Client: The target is a bacterial nitroreductase: MTAIGWNQKTIEEFHAKQGRGVGPWRDNLLLLTAKGVKSGDEITTPLVFRKDGDHYVVVASKGGAPHHPQWLHNLEANPIVEIELAKDGGTETFKAKAKPIMSGPERDRLYEHLSEVWPGFRDYQQRTERTIPVVVLERVPG

The starting nanobody is: QVQLQESGGGLVQAGGSLRLSCAASGNTYALDDAGWYRQAPGKEREFVAAILRSGTTYYADSVKGRFTISRDNAKNTVYLQMNSLKPEDTAVYYCASFAEGYWGQGTQVTVSS

Folding the sequences together gives this model.
């Protein structure tokens, strides 16, 4: 099973369960859709998230791989992304502006904030020399 | 390339127990964040249990209290102890690597009434 096939199954579960109780992540999973830098096609990635104030936060961990995930590169090129997450009895889809935080105290705070939901993130940071970025997602009006 | 090999499946009477094993090859950290999924005939593959390098465990509600996931780091192996088995636990059980995003080939568990 390729990484694409793994994500596809998680997305199927997400939709079947309206974003709730999905795998071990339960209610802390969202779907991020970004335009691919090379293809221009929309690519959807399920990501662990946590709310921070009025914003949503995810990490570009890729399990601690030495290079950043492609979805991070895609949103750096086109920072308006689409977010789907659980709301009320179904899901909500909206546009968001993605702001990567590559390093520093705010990145560290948010990374730890997310690690409370998925403790594996602490292990992933230890596996790699790169500082794993955090991405802040701010809802775009309209 | 990571390879995951499940073993320990079989036929068991309701109320019985089985212990599944998953061994990884290809790298030494594939099972650091690992788990089990299962797929019954005609149903979607569903999450069963997960264990992280930290030792934190997760369970689907349907198996909580009956199944226990564990890891033996010396053997690079993850286990699923399944107790109080019910006919609805009948499925192919797949070992999963969350870090690599990969499943093994699966092992059949059949629970008879």
């Amino acid at each position: 099973m390729t990484a694409i096939g793994w994500n596809q199954k998680t997305i199927e579960e997400f939709h079947a369960k309206q974003g709730r109780g999905v795998g071990p992540w339960r209610d802390n999973l969202l779907l991020l859709t970004a335009k691919g830098v090379k293809s221009g096609d929309e690519i959807t990635t399920p990501l662990v998230f946590r709310k921070d104030g009025d914003h949503y936060v995810v990490v570009a961990s890729k399990g601690g791989a030495p290079h950043h995930p492609q979805w991070l590169h895609n949103l750096e090129a086109n920072p308006i992304v689409e977010i789907e997450l659980a709301k009320d009895g179904g899901t909500e889809t909206f546009k968001a502006k993605a702001k990567p935080i590559m390093s520093g105290p705010e990145r560290d705070r948010l990374y730890e904030h997310l690690s409370e939901v998925w403790p594996g993130f602490r292990d992933y940071q230890q596996r790699t020399e790169r500082t794993i970025p955090v991405v802040v997602l701010e809802r775009v009006p309209g | 390339q990571v390879q995951l090999q499940e073993s320990g499946g079989g036929l068991v009477q309701a109320g019985g127990s089985l212990r599944l094993s998953c061994a990884a090859s290809g790298n030494t950290y594939a099972l650091d964040d690992a788990g089990w999924y299962r797929q019954a005939p005609g149903k979607e593959r569903e999450f069963v249990a997960a264990i992280l390098r930290s030792g934190t465990t997760y369970y689907a509600d349907s198996v909580k209290g009956r199944f226990t996931i564990s890891r033996d780091n010396a053997k690079n192996t993850v286990y699923l102890q399944m107790n109080s088995l019910k006919p609805e636990d009948t499925a192919v059980y797949y070992c999963a690597s969350f870090a690599e995003g990969y499943w093994g080939q699966g092992t059949q568990v059949t629970v008879s009434s």

How does it sit?

Consultant: Numbering sequentially along each chain, the binder's CDR3 and framework W103 cover target W6, while CDR2 lies against target P24, W118 and P119. CDR1 reaches the helix bearing target D123, Y124 and R127. These structures and binding effects, however plausible, are computed rather than measured.

Client: The first trial is Y102N, at a CDR3 tyrosine resting on target M1. Does it bind better or worse?

Consultant: Better, by prediction, so it becomes the working design. The asparagine only grazes target W6. The contacts don't explain the gain.

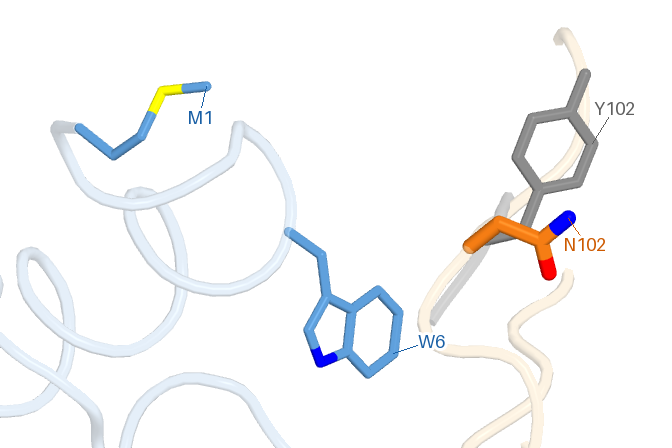
Y102N near target M1 and W6, with the old side chain gray, the new one orange and target residues blue. Here and below, any dashes link polar atoms that lie close in one sampled model; only those that persist from model to model count as bonds in the text.

Client: CDR2's L52 lies against target W118 and P119. Good or bad for binding: L52F?

Consultant: Very bad, in the model. The pose changes, and the ring meets target P119, G120 and D123. It may be too bulky for leucine's place.

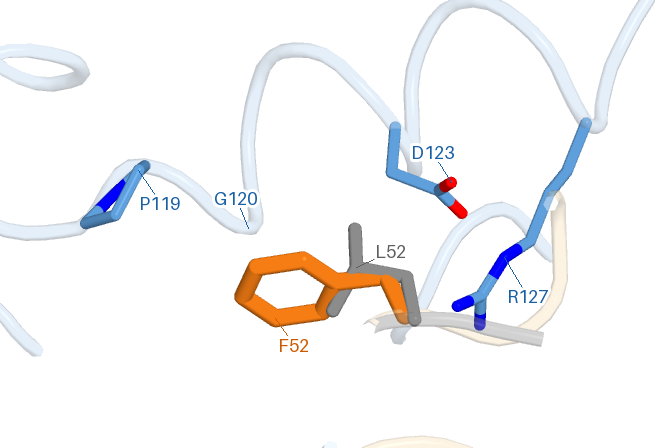
L52F, designs superimposed, with target P119, G120 and D123.

Client: CDR1's D32 forms a salt bridge with target R127. Does D32G favor complex formation?

Consultant: It is predicted to disfavor it. Glycine makes no lasting contact, and binder R53 now sits near target R127, positive against positive. Binder F98 also loses target W25 and W118, so the cost may extend beyond the bridge.

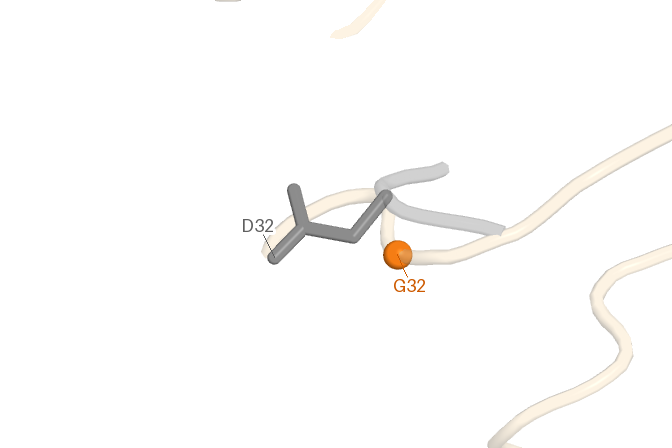
The site of D32G, designs superimposed.

Client: Besides D32's bridge, CDR2's Y58 covers target P24 and W118, and CDR3's A99 brushes target K62, G63, Y124 and R127. How does binding shift with D32E+Y58L+A99Y?

Consultant: Sharply downward, by prediction. No reliable pose emerges, so no one mutation can be blamed.

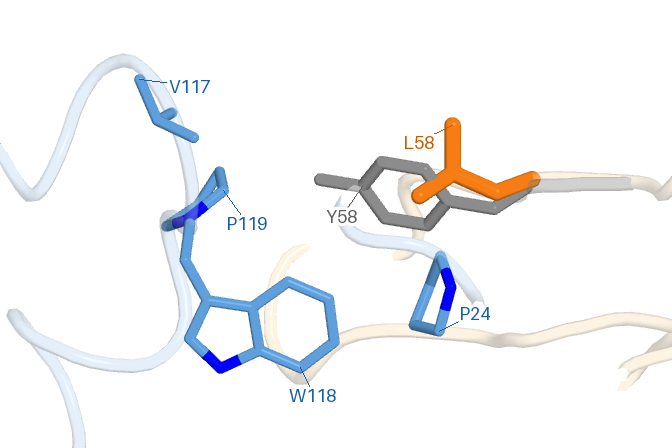
Y58L overlaid on the earlier pose, with target P24 and W118.

Client: In CDR3, F98 nestles against target W6, P24, W25 and W118, and G101 grazes W6. True or false: L52F+F98D+G101S binds less well.

Consultant: True, far less well in the model, with no dependable pose. A charge probably suits that hydrophobic patch poorly, though L52F is already costly alone.

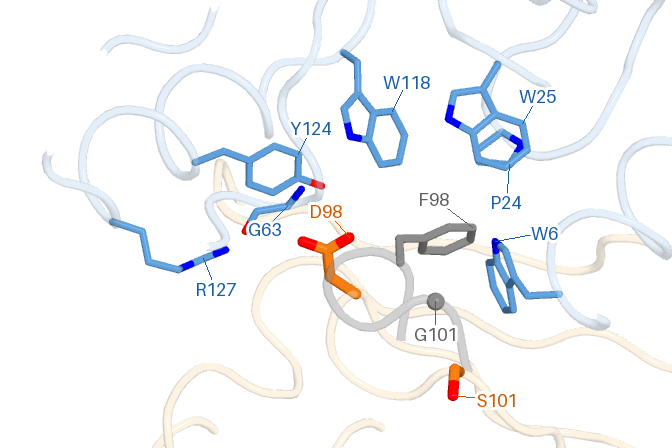
F98D and G101S overlaid on the earlier pose, with target W6, P24, W25 and W118.

Client: CDR1's Y29 leans on target R127, while L52 and Y58 share target W118. Is Y29W+L52F+Y58T better or worse than the working design?

Consultant: Predicted worse. Tryptophan still meets target R127 and phenylalanine W118, but threonine reaches only P24. Thinner coverage of that surface may contribute.

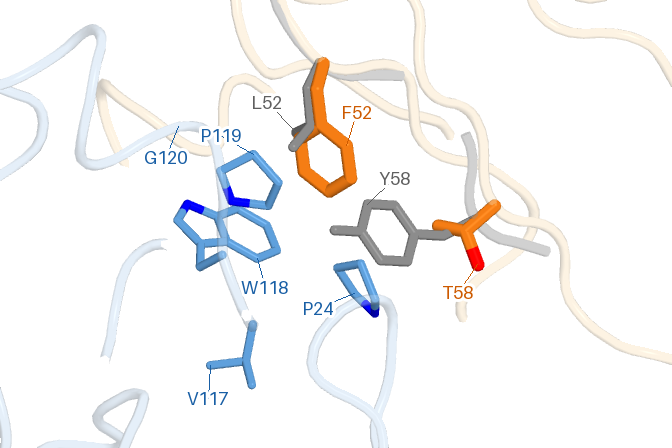
Y58T and L52F with target P24, W118 and P119.

Client: CDR2's S54 skims target P119 and D123. Good or bad: L52F+S54Y+Y58K?

Consultant: Very bad, as computed. The new tyrosine just brushes target D123. Lysine hydrogen-bonds to the backbone of target P24 but gives up W118, perhaps a poor trade, with L52F again confounding things.

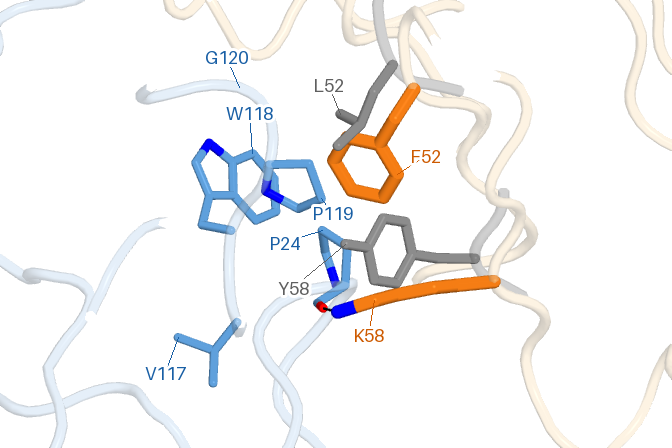
Y58K and L52F with target P24, W118 and P119.

Client: Binder Y58 and F98 both touch target P24 and W118. Does Y58K+F98Y favor the complex?

Consultant: The prediction strongly disfavors it and offers no trustworthy pose. Both mutations add polarity at a hydrophobic surface, and either could be responsible.

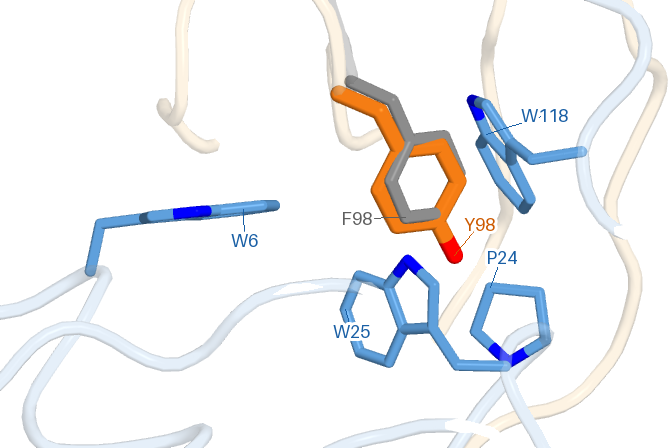
F98Y with target W6, P24, W25 and W118.

Client: CDR1's D33 hydrogen-bonds to target Y124 and sits near the like-charged D123. Changing it along with F98 and A99, how does D33I+F98V+A99I shift binding?

Consultant: Far downward in the model, and the pose is uncertain. Valine plausibly cannot fill the ring's space, but this trial doesn't isolate that.

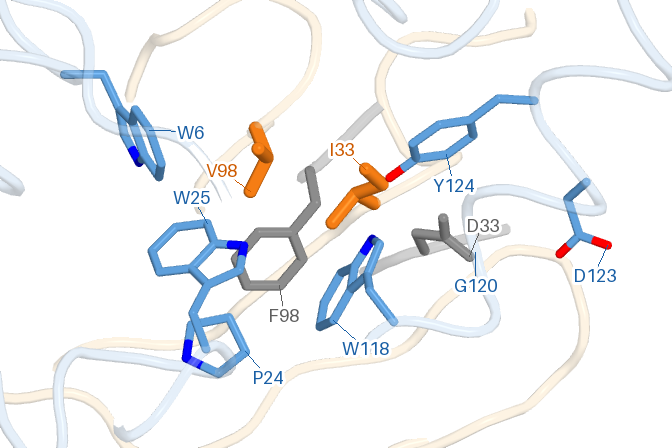
F98V and D33I with target W25, W118, D123 and Y124.

Client: Y29 rests on target R127, CDR2's R53 on target D123, and N102 grazes target W6. True or false: Y29T+R53P+N102S weakens binding.

Consultant: True, greatly, by prediction. Threonine and serine make no stable contact, and binder F98 loses target W118. Proline still touches target D123, but lacks the complementary charge and may distort the loop.

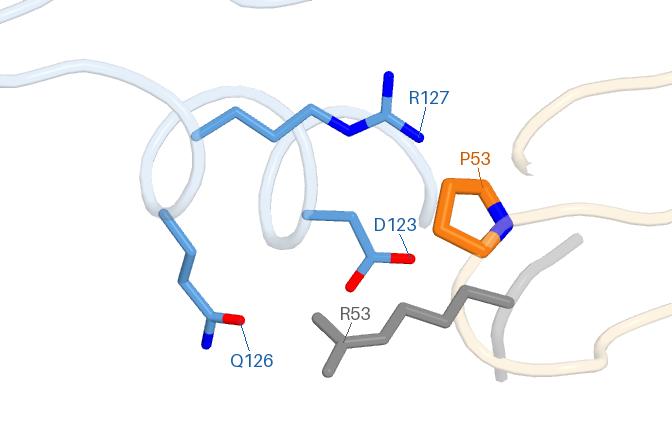
R53P with target D123, Q126 and R127.

Client: Y29 contacts target R127, and D33 lies by target D123 and Y124. Better or worse with Y29D+D33N?

Consultant: Predicted better, and both are carried forward. Binder D29 and E100 now form salt bridges with target R127, replacing D32's. Binder N33 hydrogen-bonds to target D123, and binder R53 to target Q126. The pair probably matches the helix's charges better, relieving repulsion at D123.

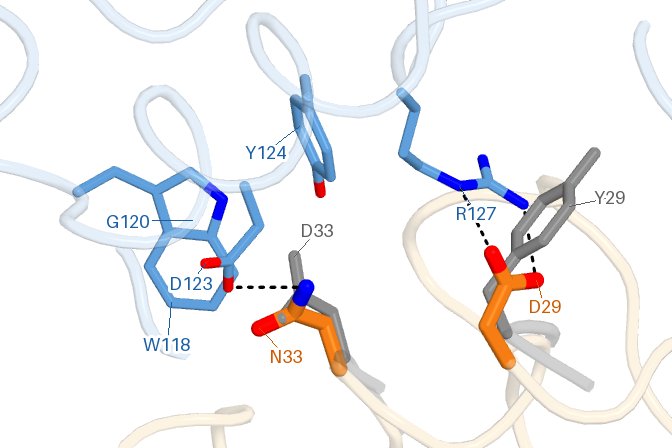
D33N and Y29D with target D123, Y124 and R127.

Client: A99 now sits against target Y124, and N102 still skims target W6. Good or bad: A99D+N102T?

Consultant: Very bad, as modelled. Without a credible pose, there are no contacts to explain it.

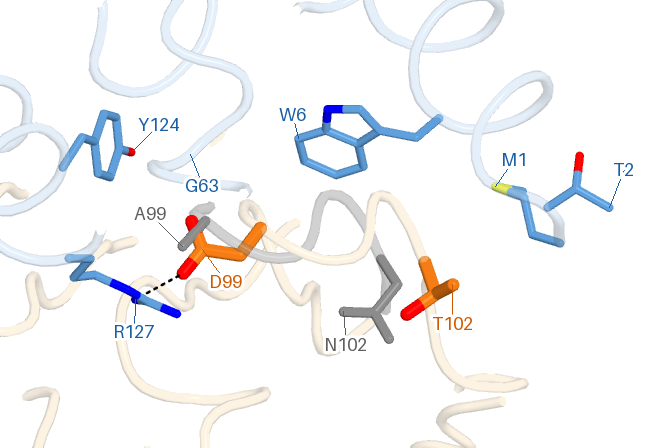
A99D and N102T with target W6, Y124 and R127.

Client: Is the complex favored by A99D alone, at that same contact with target Y124?

Consultant: Strongly disfavored, by prediction. The aspartate hydrogen-bonds to target Y124 and pairs with R127, but binder D29 and E100 lose their bridges, and binder R53 its bond to target Q126. The acids may be competing for one arginine.

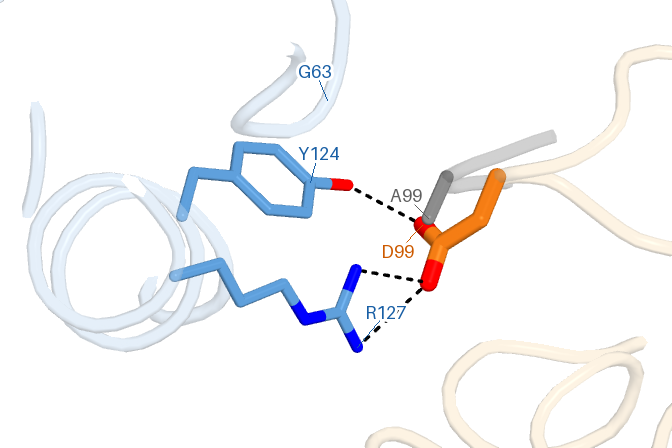
A99D with target G63, Y124 and R127.

Client: S54 now has no lasting contact, A99 meets target Y124, and G101 brushes target T2, A3 and W6. How does S54D+A99D+G101F shift binding?

Consultant: Upward in the prediction, making this the working design. Binder D99 makes the same exchange as before, but F101 settles against target A3, W6 and K62, and binder Y58 hydrogen-bonds to target V117's backbone. Binder D54 only grazes target P119, so the new ring is the likelier compensation, though it isn't tested alone.

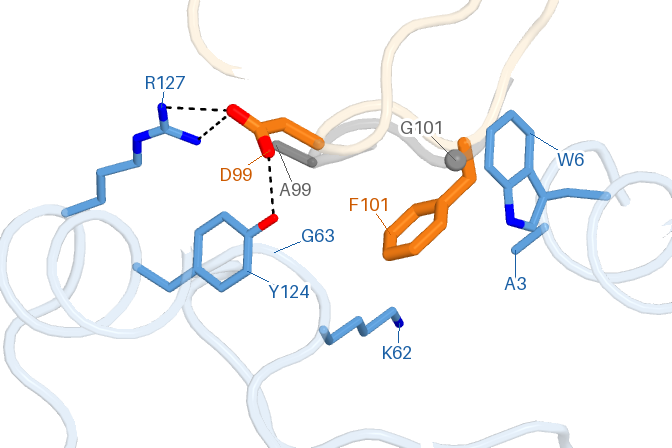
A99D and G101F with target W6, K62, Y124 and R127.

Client: Y58 now touches target P24, V117 and W118, and CDR3's S97 skims target W6. True or false: Y58W+S97L binds less well.

Consultant: True, by a wide predicted margin. Tryptophan adds target P119 but loses the V117 bond, while leucine still only grazes W6. The added bulk may fit poorly at either site.

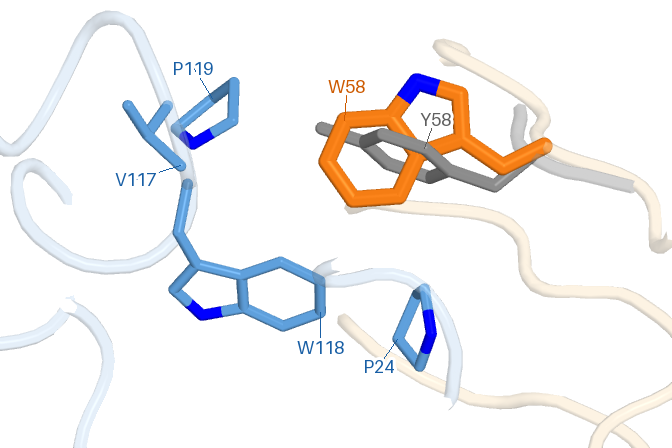
Y58W with target P24, V117, W118 and P119.

Client: L52 lies on target W118 and P119, D54 brushes P119, and D99 engages target Y124 and R127. Better or worse with L52V+D54T+D99N?

Consultant: Predicted better, so all three stay. Valine keeps target W118, threonine makes no steady contact, and asparagine lies against target R127, hydrogen-bonding through the backbone. Binder D29 regains its bridge, A50 meets target P24, and F98 gains a backbone bond to target Y124. Less acid crowding may help, but the mutations share the credit.

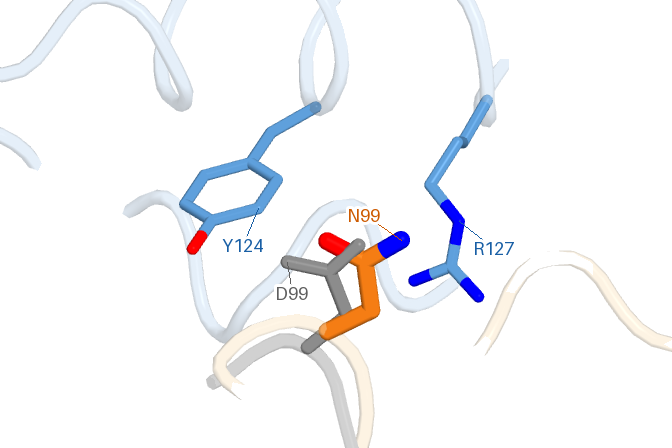
D99N with target Y124 and R127.

Client: Which design is best overall?

Consultant: That last one, predicted to bind far better than the start, with a confidently modelled interface: QVQLQESGGGLVQAGGSLRLSCAASGNTDALDNAGWYRQAPGKEREFVAAIVRTGTTYYADSVKGRFTISRDNAKNTVYLQMNSLKPEDTAVYYCASFNEFNWGQGTQVTVSS

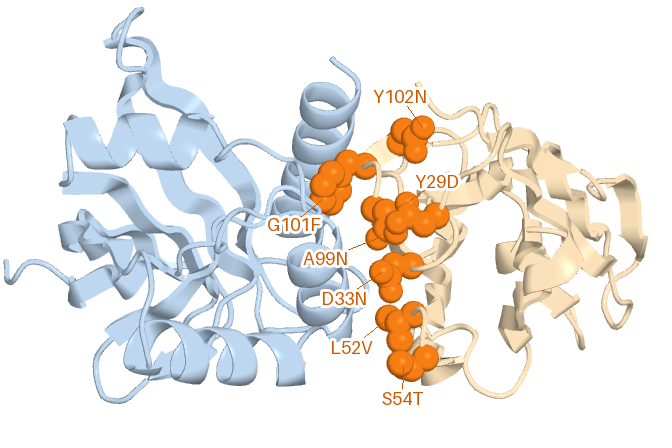
The final complex, target pale blue and binder pale orange, with side chains that differ from the start as orange spheres.

Client: What does this target want from a binder?

Consultant: The predictions favor aromatic coverage of its hydrophobic surface: binder F98 against target W6, P24, W25 and W118, binder Y58 over P24 and W118, and binder F101 and W103 on W6. Every replacement of F98 or Y58 fares worse, though always alongside other mutations. Position 52 suits valine or leucine, and 102 prefers asparagine to tyrosine.

They also favor matched charges: binder D29 and E100 for target R127, and binder R53 with neutral N33 for target D123. In the framework, binder E46 and D61 pair with target K17 and R26. The things to avoid are phenylalanine at 52, glycine at 32, and an acid at 99 without compensating changes.